# Shaping an antibody against a Burkholderiales ATPase

The target is an ATPase with chaperone activity from Burkholderiales, and the sequence here may be just one domain of it.

Target sequence: MADSQIDVPPSFVALYLPPGRLKPTLPREALIARHEFCEDLANLLVETARETIFRLGIAEIDVLERCERGLHLGDPPPVSREEGRWVVRRLAELMGWEDPGPLPVGGRTDEAAAGDLPRTPG

The binder is an antibody Fv, with heavy (HC) and light (LC) variable domains.

Starting design: VH: QVQLVQSGAEVKKPGSSVKVSCKASGYTSSRSFTHWVRQAPGQGLEWMGPIDINSGSTYYNQRFKGRVTITADESTSTAYMELSSLRSEDTAVYYCARHEVDDPDKEYWGQGTLVTVSS VL: DIVMTQTPLSLSVTPGQPASISCRSSQSLVDLDGEIRLHWYLQKPGQSPQLLIYKASNRQSGVPDRFSGSGSGTDFTLKISRVEAEDVGVYYCMQKKQKHPTFGQGTKLEIK

Predicted structure:
Amino acid sequence: MADSQIDVPPSFVALYLPPGRLKPTLPREALIARHEFCEDLANLLVETARETIFRLGIAEIDVLERCERGLHLGDPPPVSREEGRWVVRRLAELMGWEDPGPLPVGGRTDEAAAGDLPRTPG
Amino acid sequence: QVQLVQSGAEVKKPGSSVKVSCKASGYTSSRSFTHWVRQAPGQGLEWMGPIDINSGSTYYNQRFKGRVTITADESTSTAYMELSSLRSEDTAVYYCARHEVDDPDKEYWGQGTLVTVSS
Amino acid sequence: DIVMTQTPLSLSVTPGQPASISCRSSQSLVDLDGEIRLHWYLQKPGQSPQLLIYKASNRQSGVPDRFSGSGSGTDFTLKISRVEAEDVGVYYCMQKKQKHPTFGQGTKLEIK
Repeated sequence: MADSQIDVPPSFVALYLPPGRLKPTLPREALIARHEFCEDLANLLVETARETIFRLGIAEIDVLERCERGLHLGDPPPVSREEGRWVVRRLAELMGWEDPGPLPVGGRTDEAAAGDLPRTPG
Repeated sequence: QVQLVQSGAEVKKPGSSVKVSCKASGYTSSRSFTHWVRQAPGQGLEWMGPIDINSGSTYYNQRFKGRVTITADESTSTAYMELSSLRSEDTAVYYCARHEVDDPDKEYWGQGTLVTVSS
Repeated sequence: DIVMTQTPLSLSVTPGQPASISCRSSQSLVDLDGEIRLHWYLQKPGQSPQLLIYKASNRQSGVPDRFSGSGSGTDFTLKISRVEAEDVGVYYCMQKKQKHPTFGQGTKLEIK
């Protein structure tokens, strides 16, 4: 039977698949567990996102950024930077909101290396 | 200039329901949300819940759980607040307020609707 | 729920004199992005409330510069440097840090 272990989406697998590698950096059981954890986080944030947009009167993208920041406030944080972005992109899907996109190129490690530079010319 | 005009004052018996309307006119096309706030005589302000007029999305202050229903009619830019099982302590002025997303300079309030609950 | 406590509940001020209103929250209003989710409203007699100060210290457009807000964490202050007759009304602090907003009980400002 093709059971629930086939449920890991390619977008999540890619978080653990370095460029040029054919195998994820996690064992399959761990990969499944991380995906389920992140999916559960996205679902738990649905109510929070709905309440926050009304309470603060801010744009949907700003709600998503707020949720993402909140995911990293634990010590240690429960998710990596890449997982956190995956969670809020999934949350946007669940809410029917515009996709916030992948992590910014120049900010991959919390660095401000890219600053305000345009990523593509004009 | 956006204006919010609310329905007129009402006198109600305990156990009945009231539905207050809030119509926006002159509004811009910017994304905005409508909130309901009440104020008992000589008392402070109490937030009740919001609505997105376009989607109908809302949630409620748990204090009013099961008694408040907030709805909207997108075609008339009108929000409604219905409060059921009225009690004497529900006597208050009911306000609607509207915010445009990310613009604190565009906060508008209706004139208020007095609801009196008396036996 | 975050409880908002205002002091004083009432004050009478001679025109031209300063006024100071305190607001204390039961929990910190500093949000995860560093913003302070504390706002001040004025309700003039017979009118609907109007926003005066947002995020603790930012004046709403059209609010005179004699109004100022300060504070962080749980202790906040609204000051009026020189009270004028049109400043009469009830002042409310309000938090937007948690699920639903809550207001302080209000401070009535009167002219002596």

The site on the target combines helical residues (Glu47, Arg50, Glu51, Ile53, Phe54, Arg55, Leu56, Glu60 and Arg66) with a short loop (Gly57, Ile58 and Ala59). Residues marked HC or LC belong to the binder, and numbering runs sequentially along each chain.

All structures and binding outcomes here are computational estimates, and none has been measured. Each mutant is made from and compared with the baseline, the best design so far. The first baseline is the starting design, which cannot be placed reliably on the target.

## The CDR-H1, CDR-H2 and CDR-L1 loops

Mutant 1 changes HC Ile51 to Leu, at a CDR-H2 position whose contacts are unknown. Does this replacement reduce affinity for the target?

Prediction: No, it leaves the expected affinity about as it is, and the baseline stays. The two side chains are hydrophobic isomers, which may be why the swap matters little.

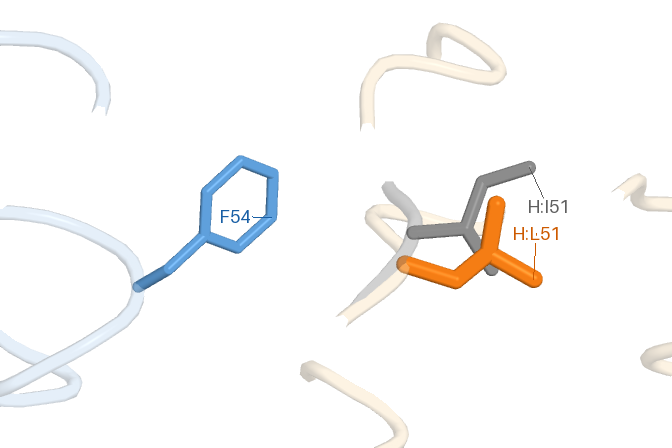
HC Ile51 to Leu near target Phe54, with the old side chain in gray, the new one in orange and the target in blue. Throughout, dashed lines are the polar contacts of just the one model drawn; the text counts only contacts that most of the models share.

Mutant 2 changes LC Arg37 to Lys in CDR-L1, where no partner can be assigned to the arginine. Would it be worth keeping?

Prediction: No, modelled binding declines. Lysine keeps the positive charge but offers fewer hydrogen bonds. Without a dependable model of the complex, it is unclear whether that is the cause.

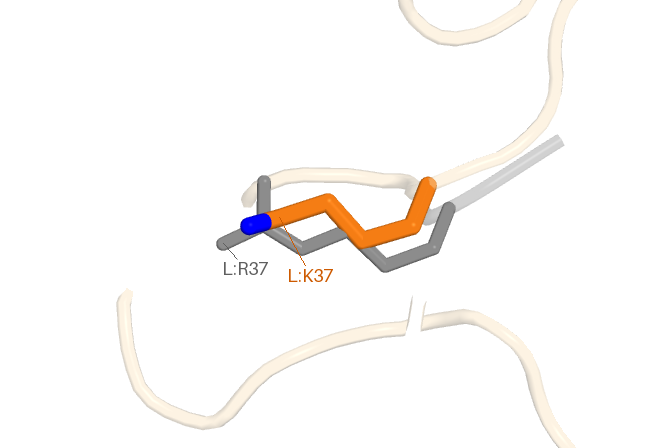
LC Arg37 to Lys, with the old binder overlaid on the new pose and no target residue near enough to draw.

Mutant 3 changes HC Phe33 to Met, trading a CDR-H1 ring of undetermined contacts for a flexible chain. What verdict does it earn?

Prediction: Unfavourable; computed binding goes down. The placement remains uncertain, but since methionine is also nonpolar, hydrophobicity alone seems insufficient here.

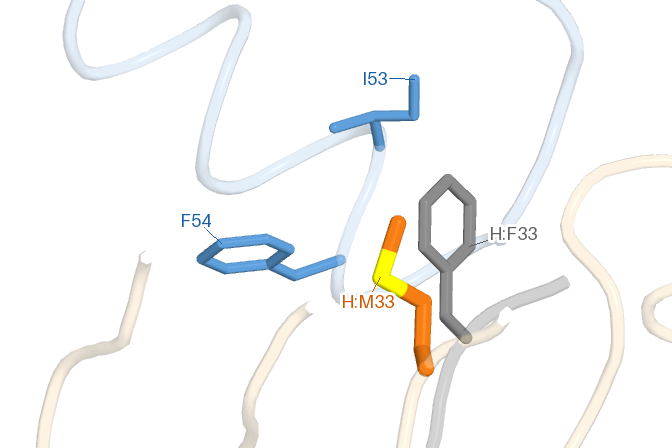
HC Phe33 to Met, with target Ile53 and Phe54.

Mutant 4 changes HC Thr58 to Trp in CDR-H2. What the threonine touches is unresolved. Does the antibody bind better with tryptophan?

Prediction: No, it is expected to bind worse. So large a ring may be hard to accommodate in place of a small polar group, though no trustworthy structure confirms this.

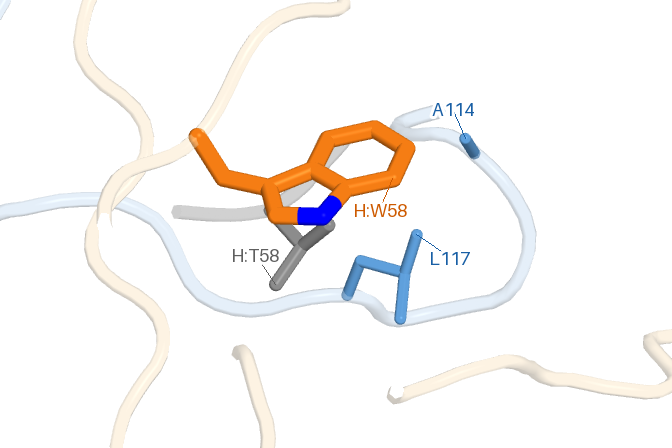
HC Thr58 to Trp, with target Ala114 and Leu117 and the old binder overlaid on the new pose.

Mutant 5 changes HC Ser57 to Phe, another CDR-H2 position without established contacts. Does it bind better or worse than the baseline?

Prediction: Worse; modelled binding drops, and the binder still has no clear orientation. A bulky nonpolar group may suit this spot less than a small polar one.

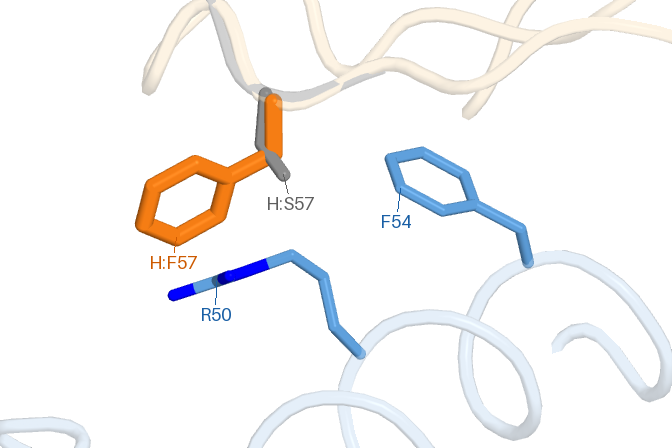
HC Ser57 to Phe, with target Arg50 and Phe54 and the old binder overlaid on the new pose.

Mutant 6 changes HC Phe33 to Ile, returning to the CDR-H1 ring whose partners are undetermined. Is it worse at binding than the baseline?

Prediction: Yes, it is computed to be worse. No contacts can be trusted, but a branched aliphatic side chain appears to be a poor substitute for the flat ring.

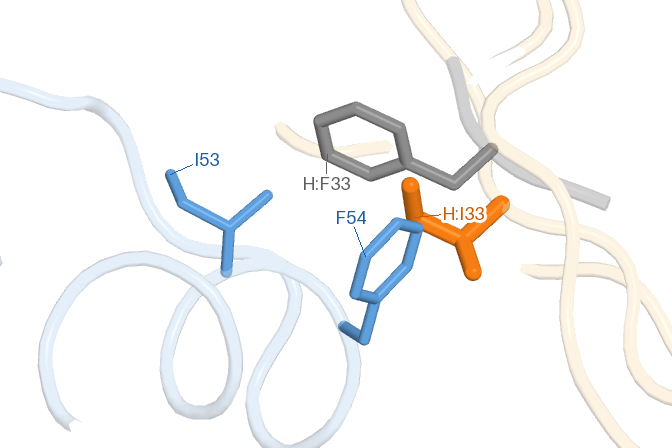
HC Phe33 to Ile, with target Ile53 and Phe54.

Mutant 7 changes HC Asp52 to Gly, removing a CDR-H2 carboxylate with no known partner. Does this reduce affinity?

Prediction: Yes, predicted affinity falls, and the complex remains ill defined. Glycine may loosen the loop or leave a space unfilled.

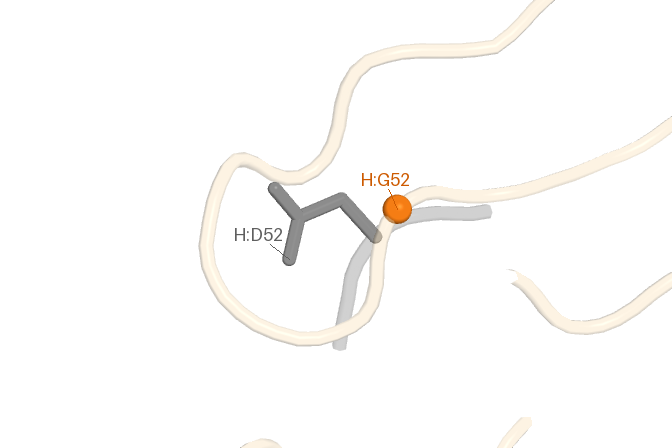
HC Asp52 to Gly, with the old binder overlaid on the new pose and no target residue near enough to draw.

Mutant 8 changes HC Phe33 to Arg, putting a positive charge at a position whose contacts are still unknown. Would this replacement be worth keeping?

Prediction: No, expected binding declines, again without a reliable placement. Methionine, isoleucine and arginine all fall short of phenylalanine, which suggests that the ring's shape or aromatic character matters. The starting design remains the baseline.

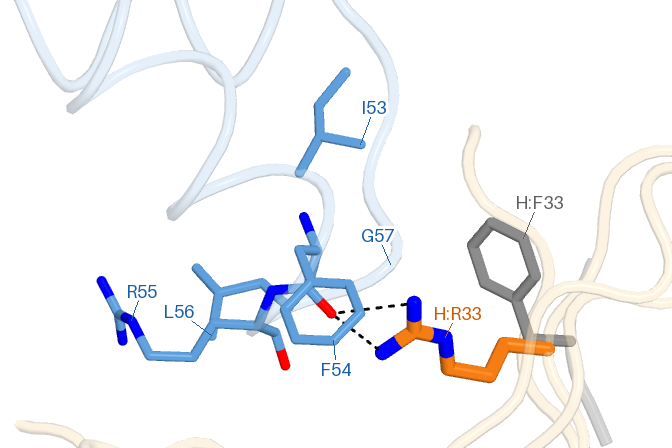
HC Phe33 to Arg, with target Ile53 through Gly57 and the old binder overlaid on the new pose.

Mutant 9 changes HC Asp52 to Tyr, exchanging the CDR-H2 acid, its partners unassigned, for a ring with a hydroxyl tip. What is the verdict?

Prediction: Favourable; modelled binding goes up, and this becomes the baseline. The binder now takes a well-defined position, with HC Tyr52 resting against target Phe54 and Glu60 and hydrogen bonding to the latter. Tyrosine probably suits this mixed patch by covering nonpolar surface while donating a hydrogen bond. Glycine's result suggests that removing the charge is not enough.

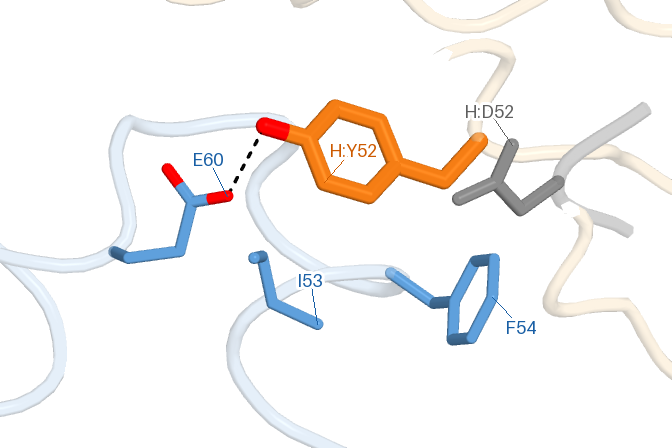
HC Asp52 to Tyr, with target Ile53, Phe54 and Glu60.

## CDR-H3 and the target's loop

Mutant 10 changes HC His99 to Leu. The histidine, in CDR-H3, lies against target Gly57. Does the antibody bind better with leucine?

Prediction: No, it is predicted to bind far worse, and the histidine stays. The mutant can no longer be placed with confidence. Glycine leaves the target's backbone exposed, and a flat, polar ring may fit there better than a branched hydrocarbon.

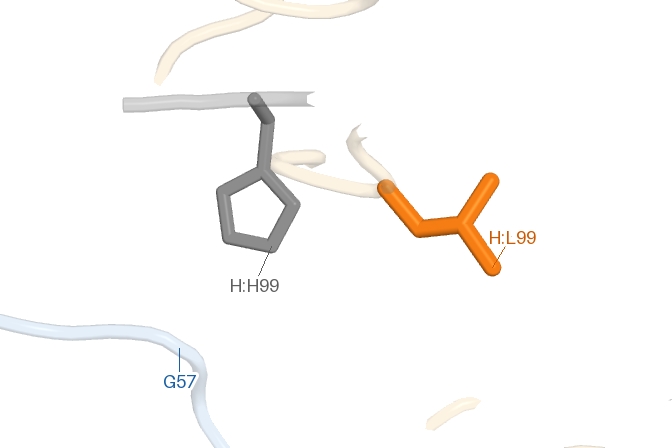
HC His99 to Leu, with target Gly57 and the mutant overlaid on the earlier design's pose.

Mutant 11 changes HC Glu100 to Thr. This neighbouring glutamate only grazes target Gly57. Is binding better or worse than in the baseline?

Prediction: Better; computed binding improves, and the replacement is carried forward. Threonine makes the same faint contact, so the contacts do not explain the gain. An effect on the loop's shape or charge is possible.

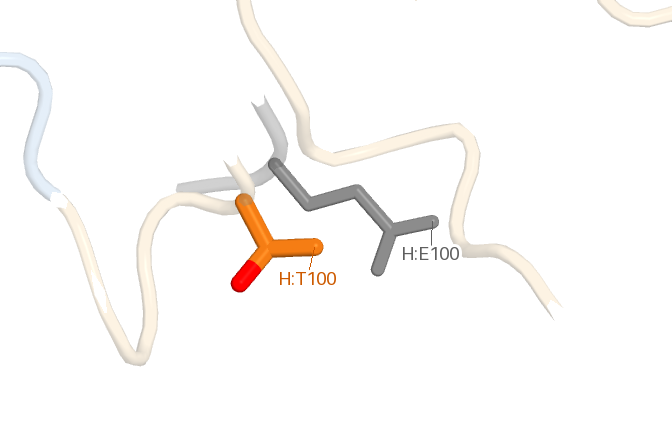
HC Glu100 to Thr, with no target residue near enough to draw.

## Both chains along the target's helix

Mutant 12 changes HC Ser57 to Asp. In the current baseline, this CDR-H2 serine sits against target Phe54. Is the mutant worse at binding?

Prediction: No, it is expected to be better, and it becomes the baseline. HC Asp57 keeps the contact with target Phe54 and forms a salt bridge with target Arg50, which also gains a hydrogen bond involving the backbone at HC Thr58. A short acidic side chain plausibly suits the nearby arginine, whereas the phenylalanine tried on the starting design offers bulk without charge.

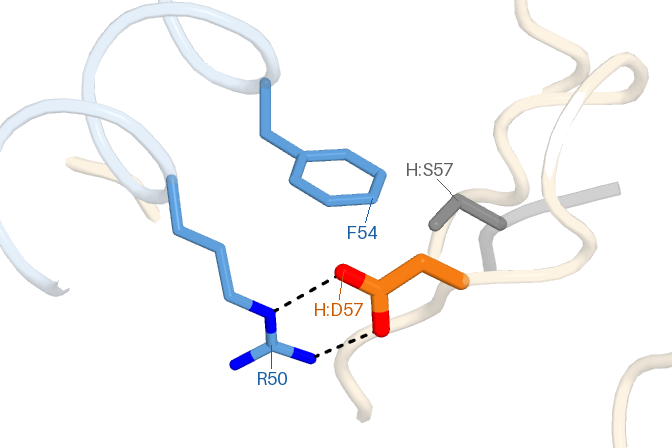
HC Ser57 to Asp, with target Arg50 and Phe54.

Mutant 13 changes LC Lys99 to Val in CDR-L3, where the lysine leans on target Glu51. Does this reduce affinity?

Prediction: No, it raises predicted affinity and joins the baseline. Valine only brushes target Glu51, Phe54 and Arg55. Meanwhile HC Tyr59 settles against target Glu51, and the salt bridge between HC Asp57 and target Arg50 disappears. The shorter side chain may let neighbouring residues fit more snugly, enough to outweigh that loss.

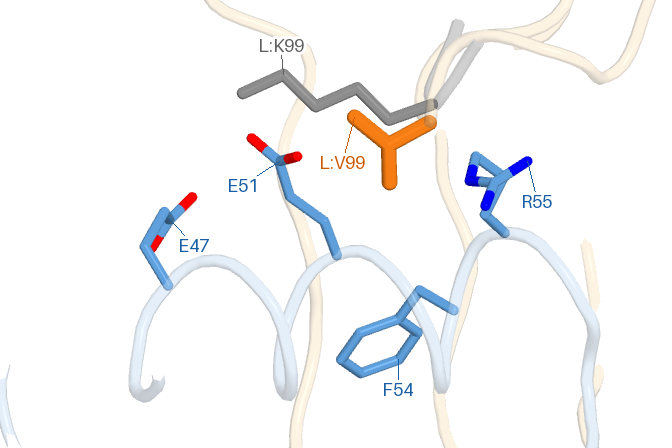
LC Lys99 to Val, with target Glu47, Glu51, Phe54 and Arg55.

Mutant 14 changes HC Tyr52 to Asp, restoring the starting residue in CDR-H2. The tyrosine contacts target Ile53, Phe54 and Glu60, with a hydrogen bond to the last. Would the replacement be worth keeping?

Prediction: No, modelled binding declines, so the tyrosine stays. Aspartate scarcely reaches target Phe54, and HC Val101 loses its packing against target Ala59, although LC Val99 now presses on target Glu51. The likely cost is the missing ring and hydrogen bond, perhaps with some repulsion from target Glu60.

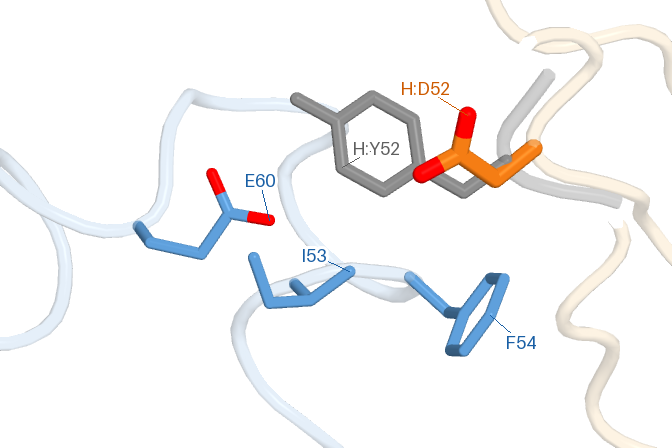
HC Tyr52 to Asp, with target Ile53, Phe54 and Glu60.

Mutant 15 changes LC Asp31 to Asn. This CDR-L1 aspartate forms a salt bridge with target Arg55. What verdict would you give?

Prediction: Strongly unfavourable; computed binding falls a long way, and the baseline stands. The mutant has no dependable position on the target. Asparagine is nearly the same size but neutral, so the charge pair is probably an important anchor.

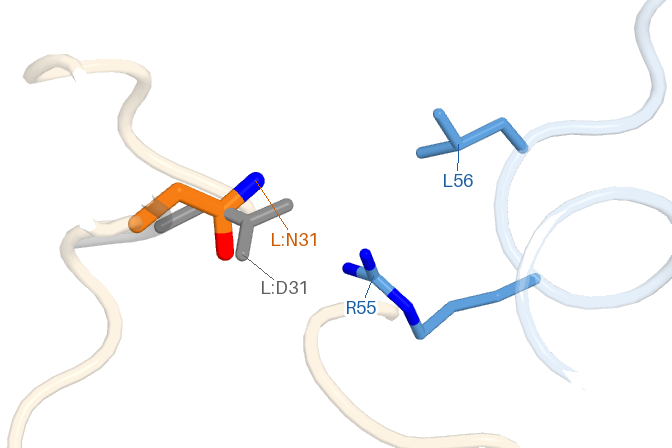
LC Asp31 to Asn, with target Arg55 and Leu56 and the mutant overlaid on the earlier design's pose.

## The whole interface

The best design is mutant 13, which carries HC Asp52 to Tyr, HC Ser57 to Asp, HC Glu100 to Thr and LC Lys99 to Val. It is predicted to bind far better than the start, with a confidently modelled interface.

Final design: VH: QVQLVQSGAEVKKPGSSVKVSCKASGYTSSRSFTHWVRQAPGQGLEWMGPIYINSGDTYYNQRFKGRVTITADESTSTAYMELSSLRSEDTAVYYCARHTVDDPDKEYWGQGTLVTVSS VL: DIVMTQTPLSLSVTPGQPASISCRSSQSLVDLDGEIRLHWYLQKPGQSPQLLIYKASNRQSGVPDRFSGSGSGTDFTLKISRVEAEDVGVYYCMQKKQVHPTFGQGTKLEIK

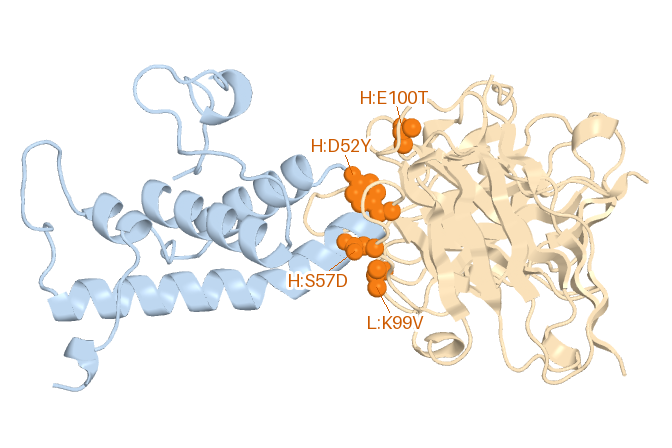
The final complex, with the target in pale blue, the binder in pale orange and the side chains that differ from the start as orange spheres.

The predictions favour aromatic side chains around target Phe54, supplied by HC Phe33, HC Tyr52 and HC Tyr59, with HC Pro50 alongside. The tyrosines also hydrogen bond to nearby acids: HC Tyr52 to target Glu60, and HC Tyr59 to target Glu47 and Glu51. At the target's loop, the flat ring of HC His99 covers Gly57, while nonpolar HC Val101 meets Ile58 and Ala59. The roles of HC Pro50, HC Tyr59 and HC Val101 rest on modelled contacts alone, since none is varied.

Around this core, the predictions favour acids near the target's arginines. LC Asp31 pairs with target Arg55, and the untested LC Asp33 with target Arg66. Aspartate is also preferred at HC position 57, although its salt bridge is absent from the final model. Charge matching is only a guide: LC Arg37 sits close to target Arg55 and Arg66, and valine outperforms lysine beside target Glu51. Compact, neutral residues are favoured at both LC position 99 and HC position 100.

The changes to avoid, by these predictions, are above all neutralising LC Asp31 and replacing HC His99 with leucine. Giving up the ring at HC position 33 or 52 also costs modelled binding. So do bulky aromatics at HC positions 57 and 58 and lysine at LC position 37, though these, like the HC Phe33 replacements, are tried only on a design of uncertain placement.